# Mutating a minibinder against a Flavihumibacter DUF6265 family protein

Target: MKLYFFILVAFSLKQDTGPFEQLKQLEGCWQRIGTSVPEYEEWKIRDSFSMVGRMYKVNEGDTLVSEEILLIQNQQQVFYQAKTFNQPEQERVSFRLTGYQNGSYFFENPKHDFPRRIVYSFKGSDSLHAWIDAGDNNASTRVDFHFKRVK

Starting binder: MSRRERREKVFFELYKLFQEYERTGDPEVLERFAEVVEENFGLFEGSVDAEDFLENLLKQLGFYIFPRAPDLIERYRALKEALRELKRRR

A model of the two together, with the target as the first chain:
Amino acid sequence: MKLYFFILVAFSLKQDTGPFEQLKQLEGCWQRIGTSVPEYEEWKIRDSFSMVGRMYKVNEGDTLVSEEILLIQNQQQVFYQAKTFNQPEQERVSFRLTGYQNGSYFFENPKHDFPRRIVYSFKGSDSLHAWIDAGDNNASTRVDFHFKRVK
Amino acid sequence: MSRRERREKVFFELYKLFQEYERTGDPEVLERFAEVVEENFGLFEGSVDAEDFLENLLKQLGFYIFPRAPDLIERYRALKEALRELKRRR
């Protein structure tokens, strides 16, 4: 009788989706809500362990890139590495993924002056709420960004 | 309150003013931004993170000011010169 064989296979499916794989839902282009000029955050997969984000504004045909982001998986850790506008010699500021739950992803660097935490919170497939704060869960001291996906 | 904590509070306030200006274009918000920078200039000295943060915000503010608020250009240029002086003392 082969009844006990299939018990060992029952739930192997749930461990295949780690936080970096889940973050690939960033891929594409997101438009920031409530800005006086069009502002975007655009993500592209670079390889199996990295993706690149660019934050930019468009005004009368001119484009300003305000931040470039490298999101990487190194072994079991995920890092959000931000670099401000077109400073190729500038060292990236690195934030480590410290937790994720309910569509929210928490990146922290307690040594940074501001911010010390960056949070991306997905609200379904087409809405994104991001914020930066001091990492102390003081809701009165955070800066929020709201995005909708642009096809 | 430590010097680092005071810088953090000022950065938080500056970022909120920057976002309010992005949303409204209100010249009084930009004036308040400039006042906060000027009142706290000494807190930025000696921190590369602080100088990079301020430089990025000023570049983005310039992107709005020149096409939309020419009456604020002198204030913006004063902030840019203050930042250049801050970086020279480093």
């Amino acid at each position: 009788m082969k009844l006990y064989f299939f018990i060992l296979v029952a739930f192997s499916l749930k461990q295949d989706t780690g936080p970096f794989e889940q973050l690939k839902q960033l891929e594409g282009c997101w438009q920031r809500i409530g800005t006086s000029v069009p502002e975007y955050e655009e993500w592209k997969i670079r390889d199996s362990f990295s993706m690149v984000g660019r934050m930019y504004k468009v005004n009368e045909g001119d484009t300003l890139v305000s931040e470039e982001i490298l999101l990487i998986q190194n072994q079991q850790q995920v890092f959000y590495q931000a670099k401000t506008f077109n400073q190729p010699e500038q060292e990236r500021v690195s934030f480590r993924l410290t937790g994720y739950q309910n569509g929210s992803y928490f990146f922290e660097n307690p040594k940074h002056d501001f911010p010390r935490r960056i949070v991306y919170s997905f609200k379904g497939s087409d809405s994104l709420h991001a914020w930066i704060d001091a990492g102390d869960n003081n809701a009165s001291t955070r800066v929020d960004f709201h995005f909708k996906r642009v096809k | 309150m430590s010097r680092r904590e005071r810088r953090e509070k000022v950065f938080f306030e500056l970022y909120k003013l920057f976002q309010e200006y992005e949303r409204t274009g209100d010249p009084e918000v930009l004036e308040r931004f400039a006042e906060v920078v000027e009142e706290n200039f000494g807190l930025f000295e000696g921190s590369v993170d602080a100088e990079d943060f301020l430089e990025n915000l000023l570049k983005q503010l310039g992107f709005y000011i020149f096409p939309r608020a020419p009456d604020l250009i002198e204030r913006y240029r004063a902030l840019k010169e203050a930042l250049r002086e801050l970086k020279r003392r480093r």

Every structure and binding effect described here is a computed estimate, not a measurement.

1. What do R7I and E22M do to the starting binder, our first incumbent? Prediction: Affinity decreases sharply, and no reliable complex emerges. In helix 1, binder Arg7 forms a salt bridge with target Asp113, and binder Glu22 with target Arg32 and Lys57. Neither replacement carries a charge, but either mutation could be responsible.

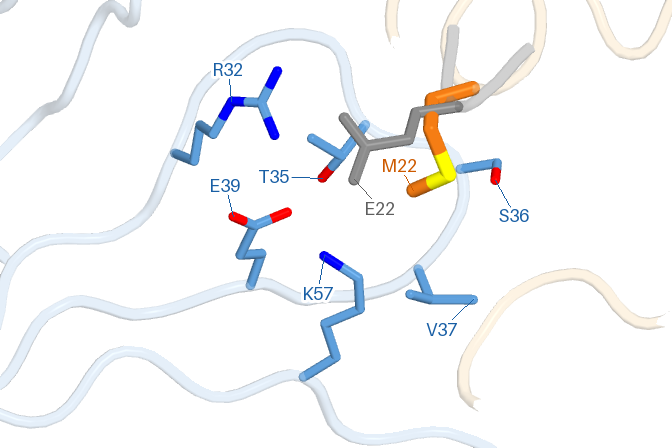
E22M overlaid on the incumbent's pose near target Arg32 and Lys57, with the old side chain gray, the new one orange and target residues blue. Throughout, dashed lines are the polar contacts of just the one model drawn; a bond that most other predictions lack is treated as absent in the text.

2. How do D49G and N56F in helix 3 fare? Prediction: The calculation disfavors them and leaves the pose uncertain. Binder Asp49 rests against target His112 and Asp113, and binder Asn56 against target Thr84. Glycine removes a like-charge pairing but may loosen the helix, while phenylalanine may crowd its site.

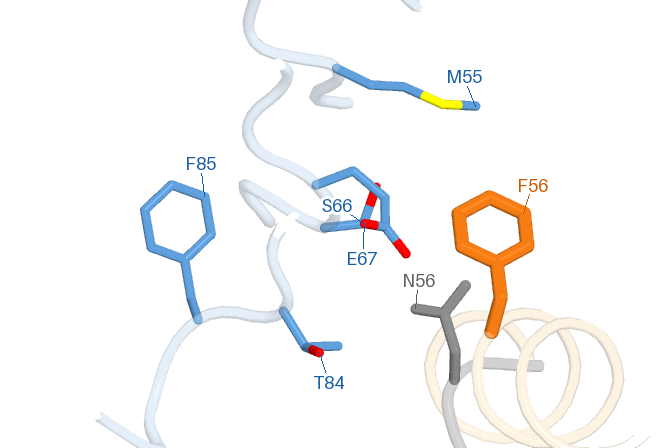
N56F with target Ser66, Thr84 and Phe85.

3. What about R4L with F63P? Prediction: Binding is greatly impaired, with no dependable pose. Binder Arg4 pairs with target Asp113 and hydrogen-bonds to the backbone of target Pro110 and His112, which leucine cannot do. Binder Phe63 covers target Lys57, Asn59 and Asp62 through Leu64; proline offers less surface and probably distorts helix 3.

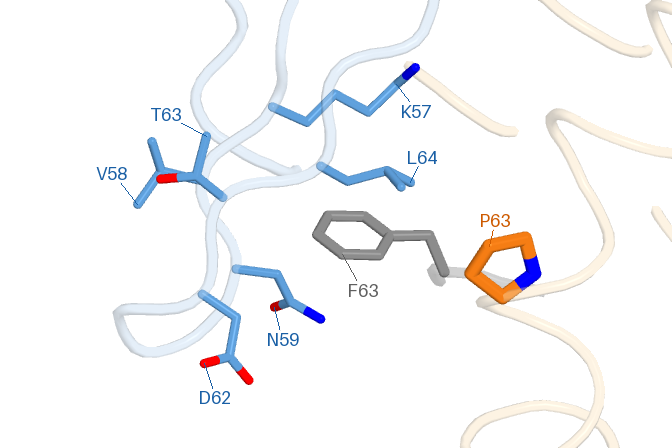
F63P with target Lys57, Asn59 and Leu64.

4. What follows from N56M and R68T? Prediction: Affinity decreases, and the binder cannot be placed with confidence. Binder Asn56 touches target Thr84, while Arg68, in a binder loop, hydrogen-bonds to target Ser36. Threonine may be too short to reach, or methionine may suit the polar site poorly.

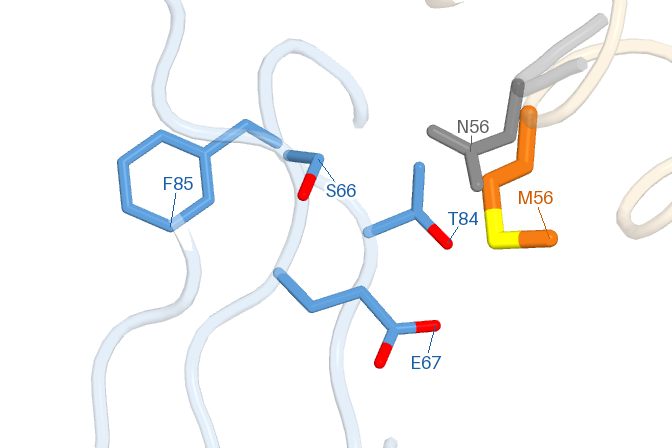
N56M with target Ser66, Thr84 and Phe85.

5. How does Q60A combine with F63Y? Prediction: The pair is strongly disfavored, yielding no trustworthy complex. Alanine cannot reproduce binder Gln60's hydrogen bond to target Lys57 and has less reach toward target Leu64 and Ser66. Tyrosine keeps the ring at binder position 63, though its hydroxyl may be awkward there.

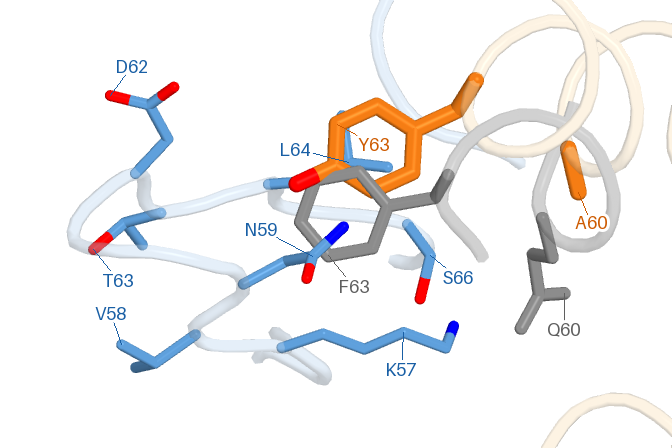
F63Y and Q60A with target Lys57, Leu64 and Ser66.

6. What happens with E8Q and E22R? Prediction: Affinity falls steeply, and the pose becomes unreliable. Glutamine removes the charge pairing binder Glu8 with target Arg116. Arginine at binder position 22 would face positively charged target Arg32 and Lys57, so repulsion may contribute.

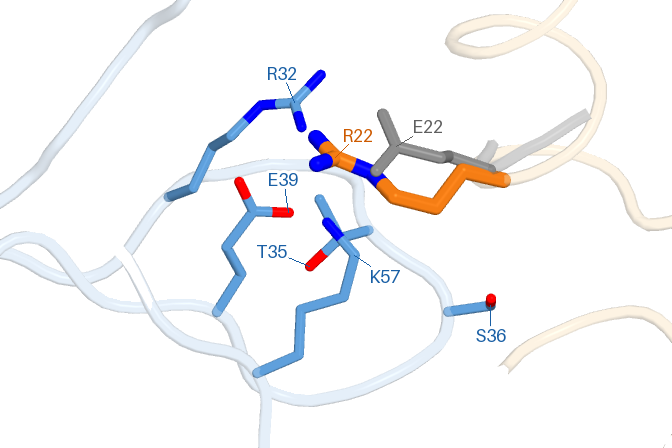
E22R overlaid on the incumbent's pose near target Arg32 and Lys57.

7. What is the effect of F11Y with R23E? Prediction: Binding improves, and this candidate becomes the incumbent. Binder Tyr11 keeps the ring contact with target Phe114 and also meets target Asp113. Binder Glu23 only grazes the target, but its charge may suit nearby target Arg32. Binder Lys16 gains contact with target Val143 as binder Tyr15 and Gln19 lose it. Neither mutation can take sole credit.

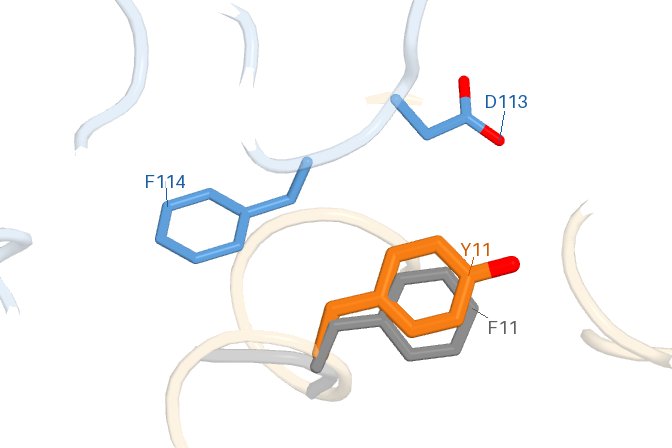
F11Y with target Asp113 and Phe114.

8. And G25E with L43V? Prediction: Affinity increases greatly, so both mutations join the incumbent. Binder Gly25, in a loop, hardly reaches target Ser36, whereas Glu25 nestles against it and forms a hydrogen bond. Binder position 43, in helix 2, has no persistent target contact with either side chain. The new bond plausibly helps, although hydrogen bonds elsewhere disappear and Val43 could act indirectly.

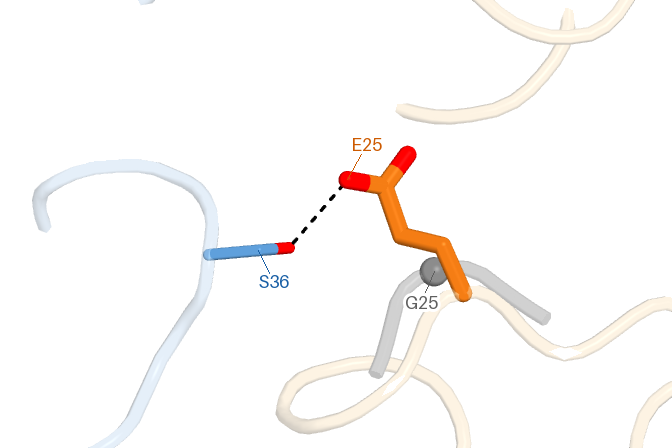
G25E with target Ser36.

9. What do Y15E and Q19E bring? Prediction: The calculation heavily disfavors them and finds no convincing pose. Binder Tyr15 lies against hydrophobic target Phe114 and Ile132, probably poor company for a carboxylate. Binder Gln19 hydrogen-bonds to the backbone of target Asp144, and glutamate lacks its amide donor.

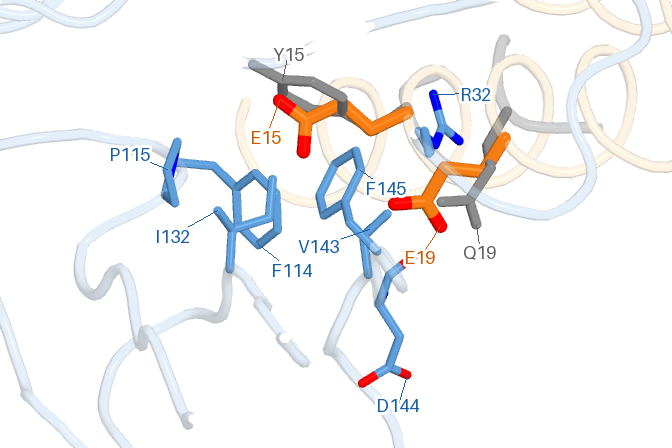
Y15E and Q19E overlaid on the incumbent's pose near target Phe114, Ile132 and Asp144.

10. How do Q60K and I65L compare with the incumbent? Prediction: They impair binding. Binder Lys60 still touches target Lys57 and Ser66, but loses glutamine's hydrogen bond to the former and its contact with target Leu64. Adjacent positive charges may add a penalty. Binder position 65 makes no lasting target contact before or after.

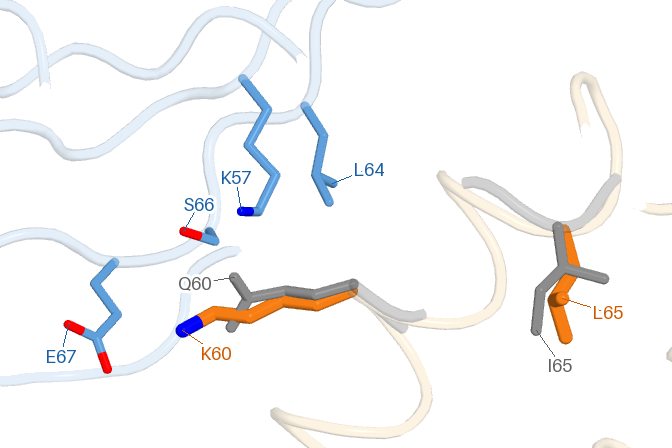
Q60K and I65L with target Lys57, Leu64 and Ser66.

11. What comes of L57K and R77E? Prediction: Affinity is essentially unchanged, and the incumbent stays. These binder positions, in helices 3 and 4, have no steady hold on the target in either form. Contacts shift elsewhere, with gains at target Val37 and Pro115 perhaps offsetting losses at target Ser36 and Asp113.

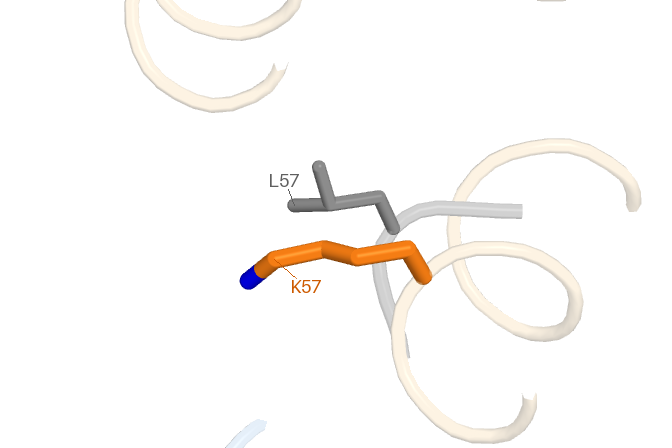
L57K, with no target residue close enough to draw.

12. What about R7S with E22Q? Prediction: Binding is severely impaired, with no reliable pose. Serine gives up binder Arg7's charge and reach toward target Asp113. Glutamine keeps binder Glu22's shape but cannot form its salt bridges to target Arg32 and Lys57. As in candidate 1, the two effects cannot be separated.

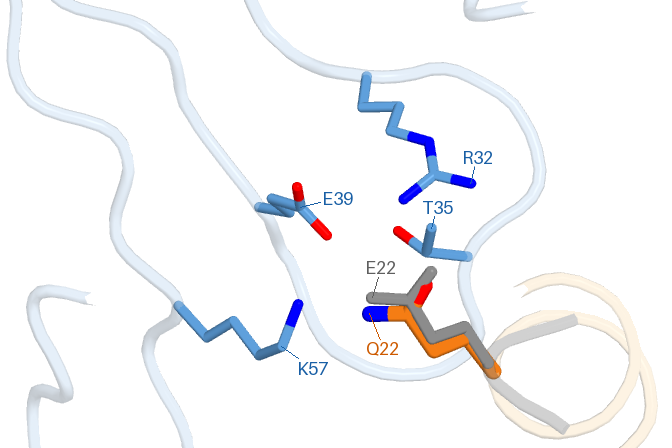
E22Q overlaid on the incumbent's pose near target Arg32 and Lys57.

13. How do E8N and F63I fare? Prediction: Affinity decreases sharply. Binder Asn8 loses glutamate's salt bridge to target Arg116 and only brushes target Phe114. Binder Ile63 retains target Lys57 and Leu64 but misses Val58, Asn59, Asp62 and Thr63. This suggests that hydrophobicity alone does not replace a broad ring.

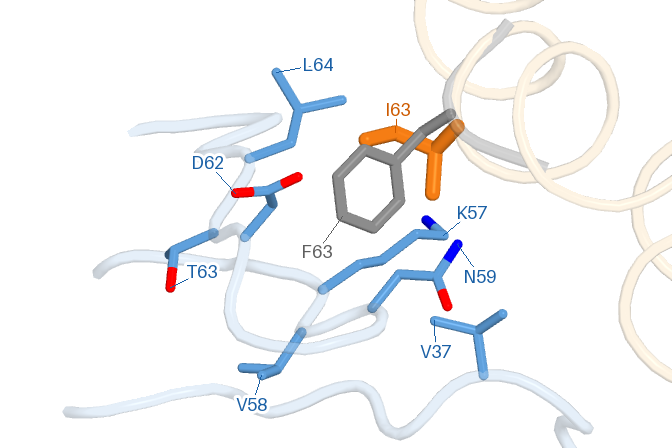
F63I with target Lys57, Asn59, Asp62 and Leu64.

14. What results from R7Y and R68K? Prediction: They are strongly disfavored, and the pose is doubtful. Tyrosine cannot preserve binder Arg7's salt bridge to target Asp113. Lysine keeps the charge of binder Arg68, which now lies against target Val37. That milder substitution makes Arg7's loss the likelier cause, though unproven.

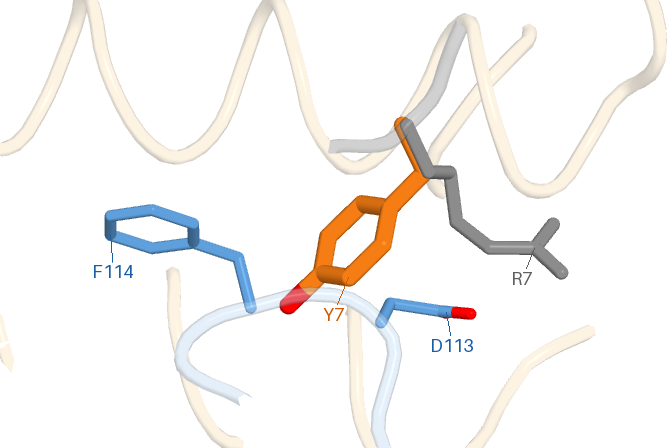
R7Y overlaid on the incumbent's pose near target Asp113 and Phe114.

15. What do E22S and Y64I do? Prediction: Binding stays about level, so the incumbent remains. Binder Ser22 loses both salt bridges but keeps its backbone hydrogen bonds to target Ser36, and escapes the like charge of target Glu39. Binder Ile64 retains target Lys57 while releasing target Val37. Glu22's charge thus appears dispensable here, casting suspicion on the partner mutations in candidates 1, 6 and 12.

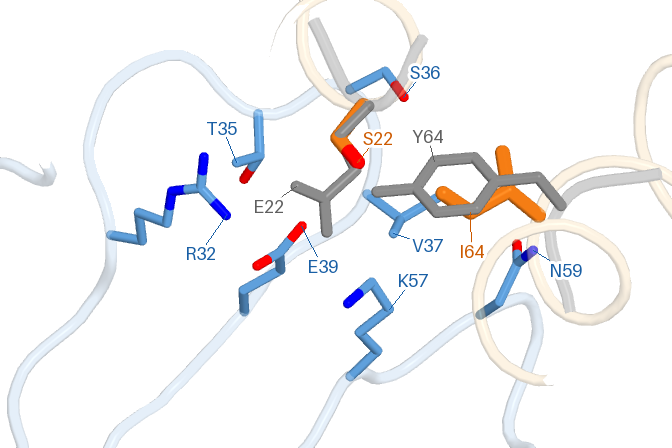
E22S and Y64I with target Arg32, Ser36, Val37 and Lys57.

16. What happens with Y15R and F18L? Prediction: Affinity drops greatly, and no credible complex emerges. Arginine replaces binder Tyr15's ring beside target Phe114 and Ile132; as with glutamate, a charge probably suits this patch poorly. Binder Phe18 only skims target Lys57, but might support the binder's fold.

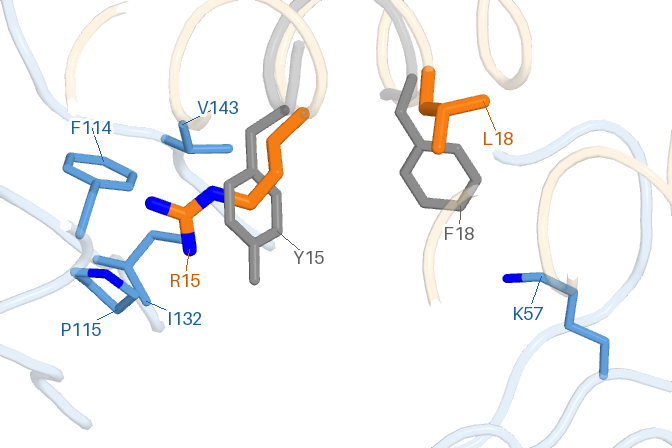
Y15R and F18L overlaid on the incumbent's pose near target Lys57, Phe114 and Ile132.

17. How does F12M work with F18Q? Prediction: The calculation strongly disfavors the pair. Binder Phe12 spans target Phe114 and Ser140 through Val143, whereas Met12 reaches only Phe114 and Thr141. Binder Gln18 has no stable target contact. Reduced packing may explain the decline, despite a new salt bridge between binder Glu23 and target Arg32.

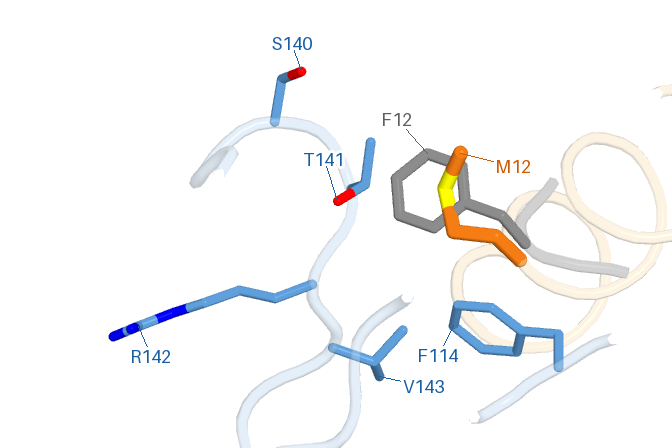
F12M with target Phe114 and Ser140 through Val143.

18. What if Y11F and E25G restore the starting residues? Prediction: Affinity decreases substantially. Binder Phe11 touches target Asp113 and Phe114 just as tyrosine does, but binder Gly25 loses the hydrogen bond and packing with target Ser36. Binder Arg4 also loses its salt bridge. Together with candidate 8, this points toward Glu25 without isolating it.

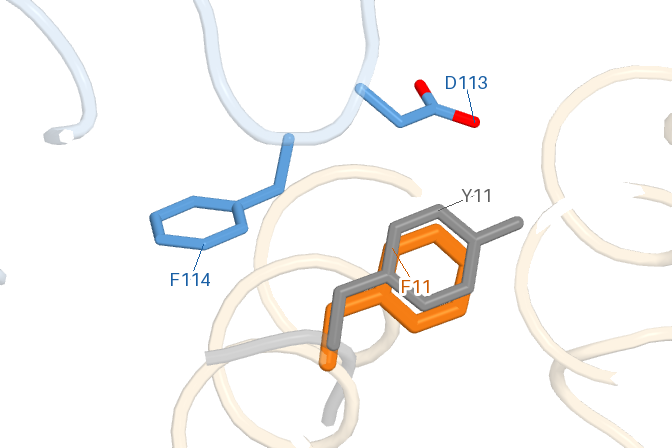
Y11F with target Asp113 and Phe114.

The best design is candidate 8, carrying F11Y, R23E, G25E and L43V. It has a confidently modelled interface and is predicted to bind far better than the start.

Final binder: MSRRERREKVYFELYKLFQEYEETEDPEVLERFAEVVEENFGVFEGSVDAEDFLENLLKQLGFYIFPRAPDLIERYRALKEALRELKRRR

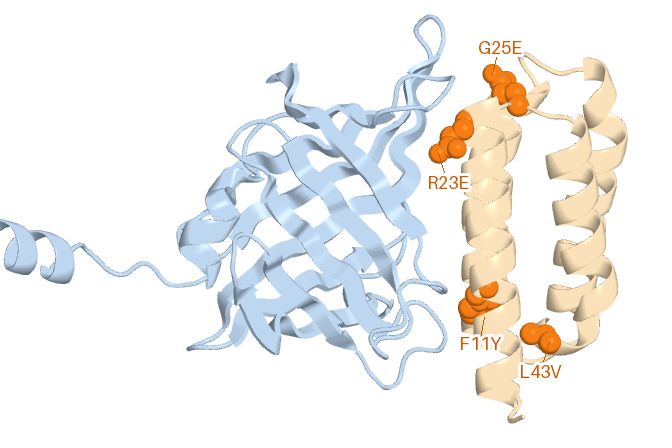
The final complex, with the target pale blue, the binder pale orange and changed side chains as orange spheres.

What does this target want from a binder? Because mutations came in pairs, individual preferences are inferences. In binder helix 1, the predictions favor aromatic rings at 11, 12 and 15 around target Phe114, positive Arg4 and Arg7 beside target Asp113, and negative Glu8 opposite target Arg116. At target Ser36, they favor backbone hydrogen bonding from binder position 22, where glutamate or serine serves, and a hydrogen-bonding glutamate at 25. In binder helix 3, they favor Gln60's neutral amide and Phe63's broad ring against target Lys57 and Leu64.

The calculation disfavors candidates that remove the charges at binder positions 4, 7 or 8, put a charge at 15, replace Gln60 or the phenylalanines at 12, 18 or 63, place large hydrophobic residues at 56, or return 25 to glycine.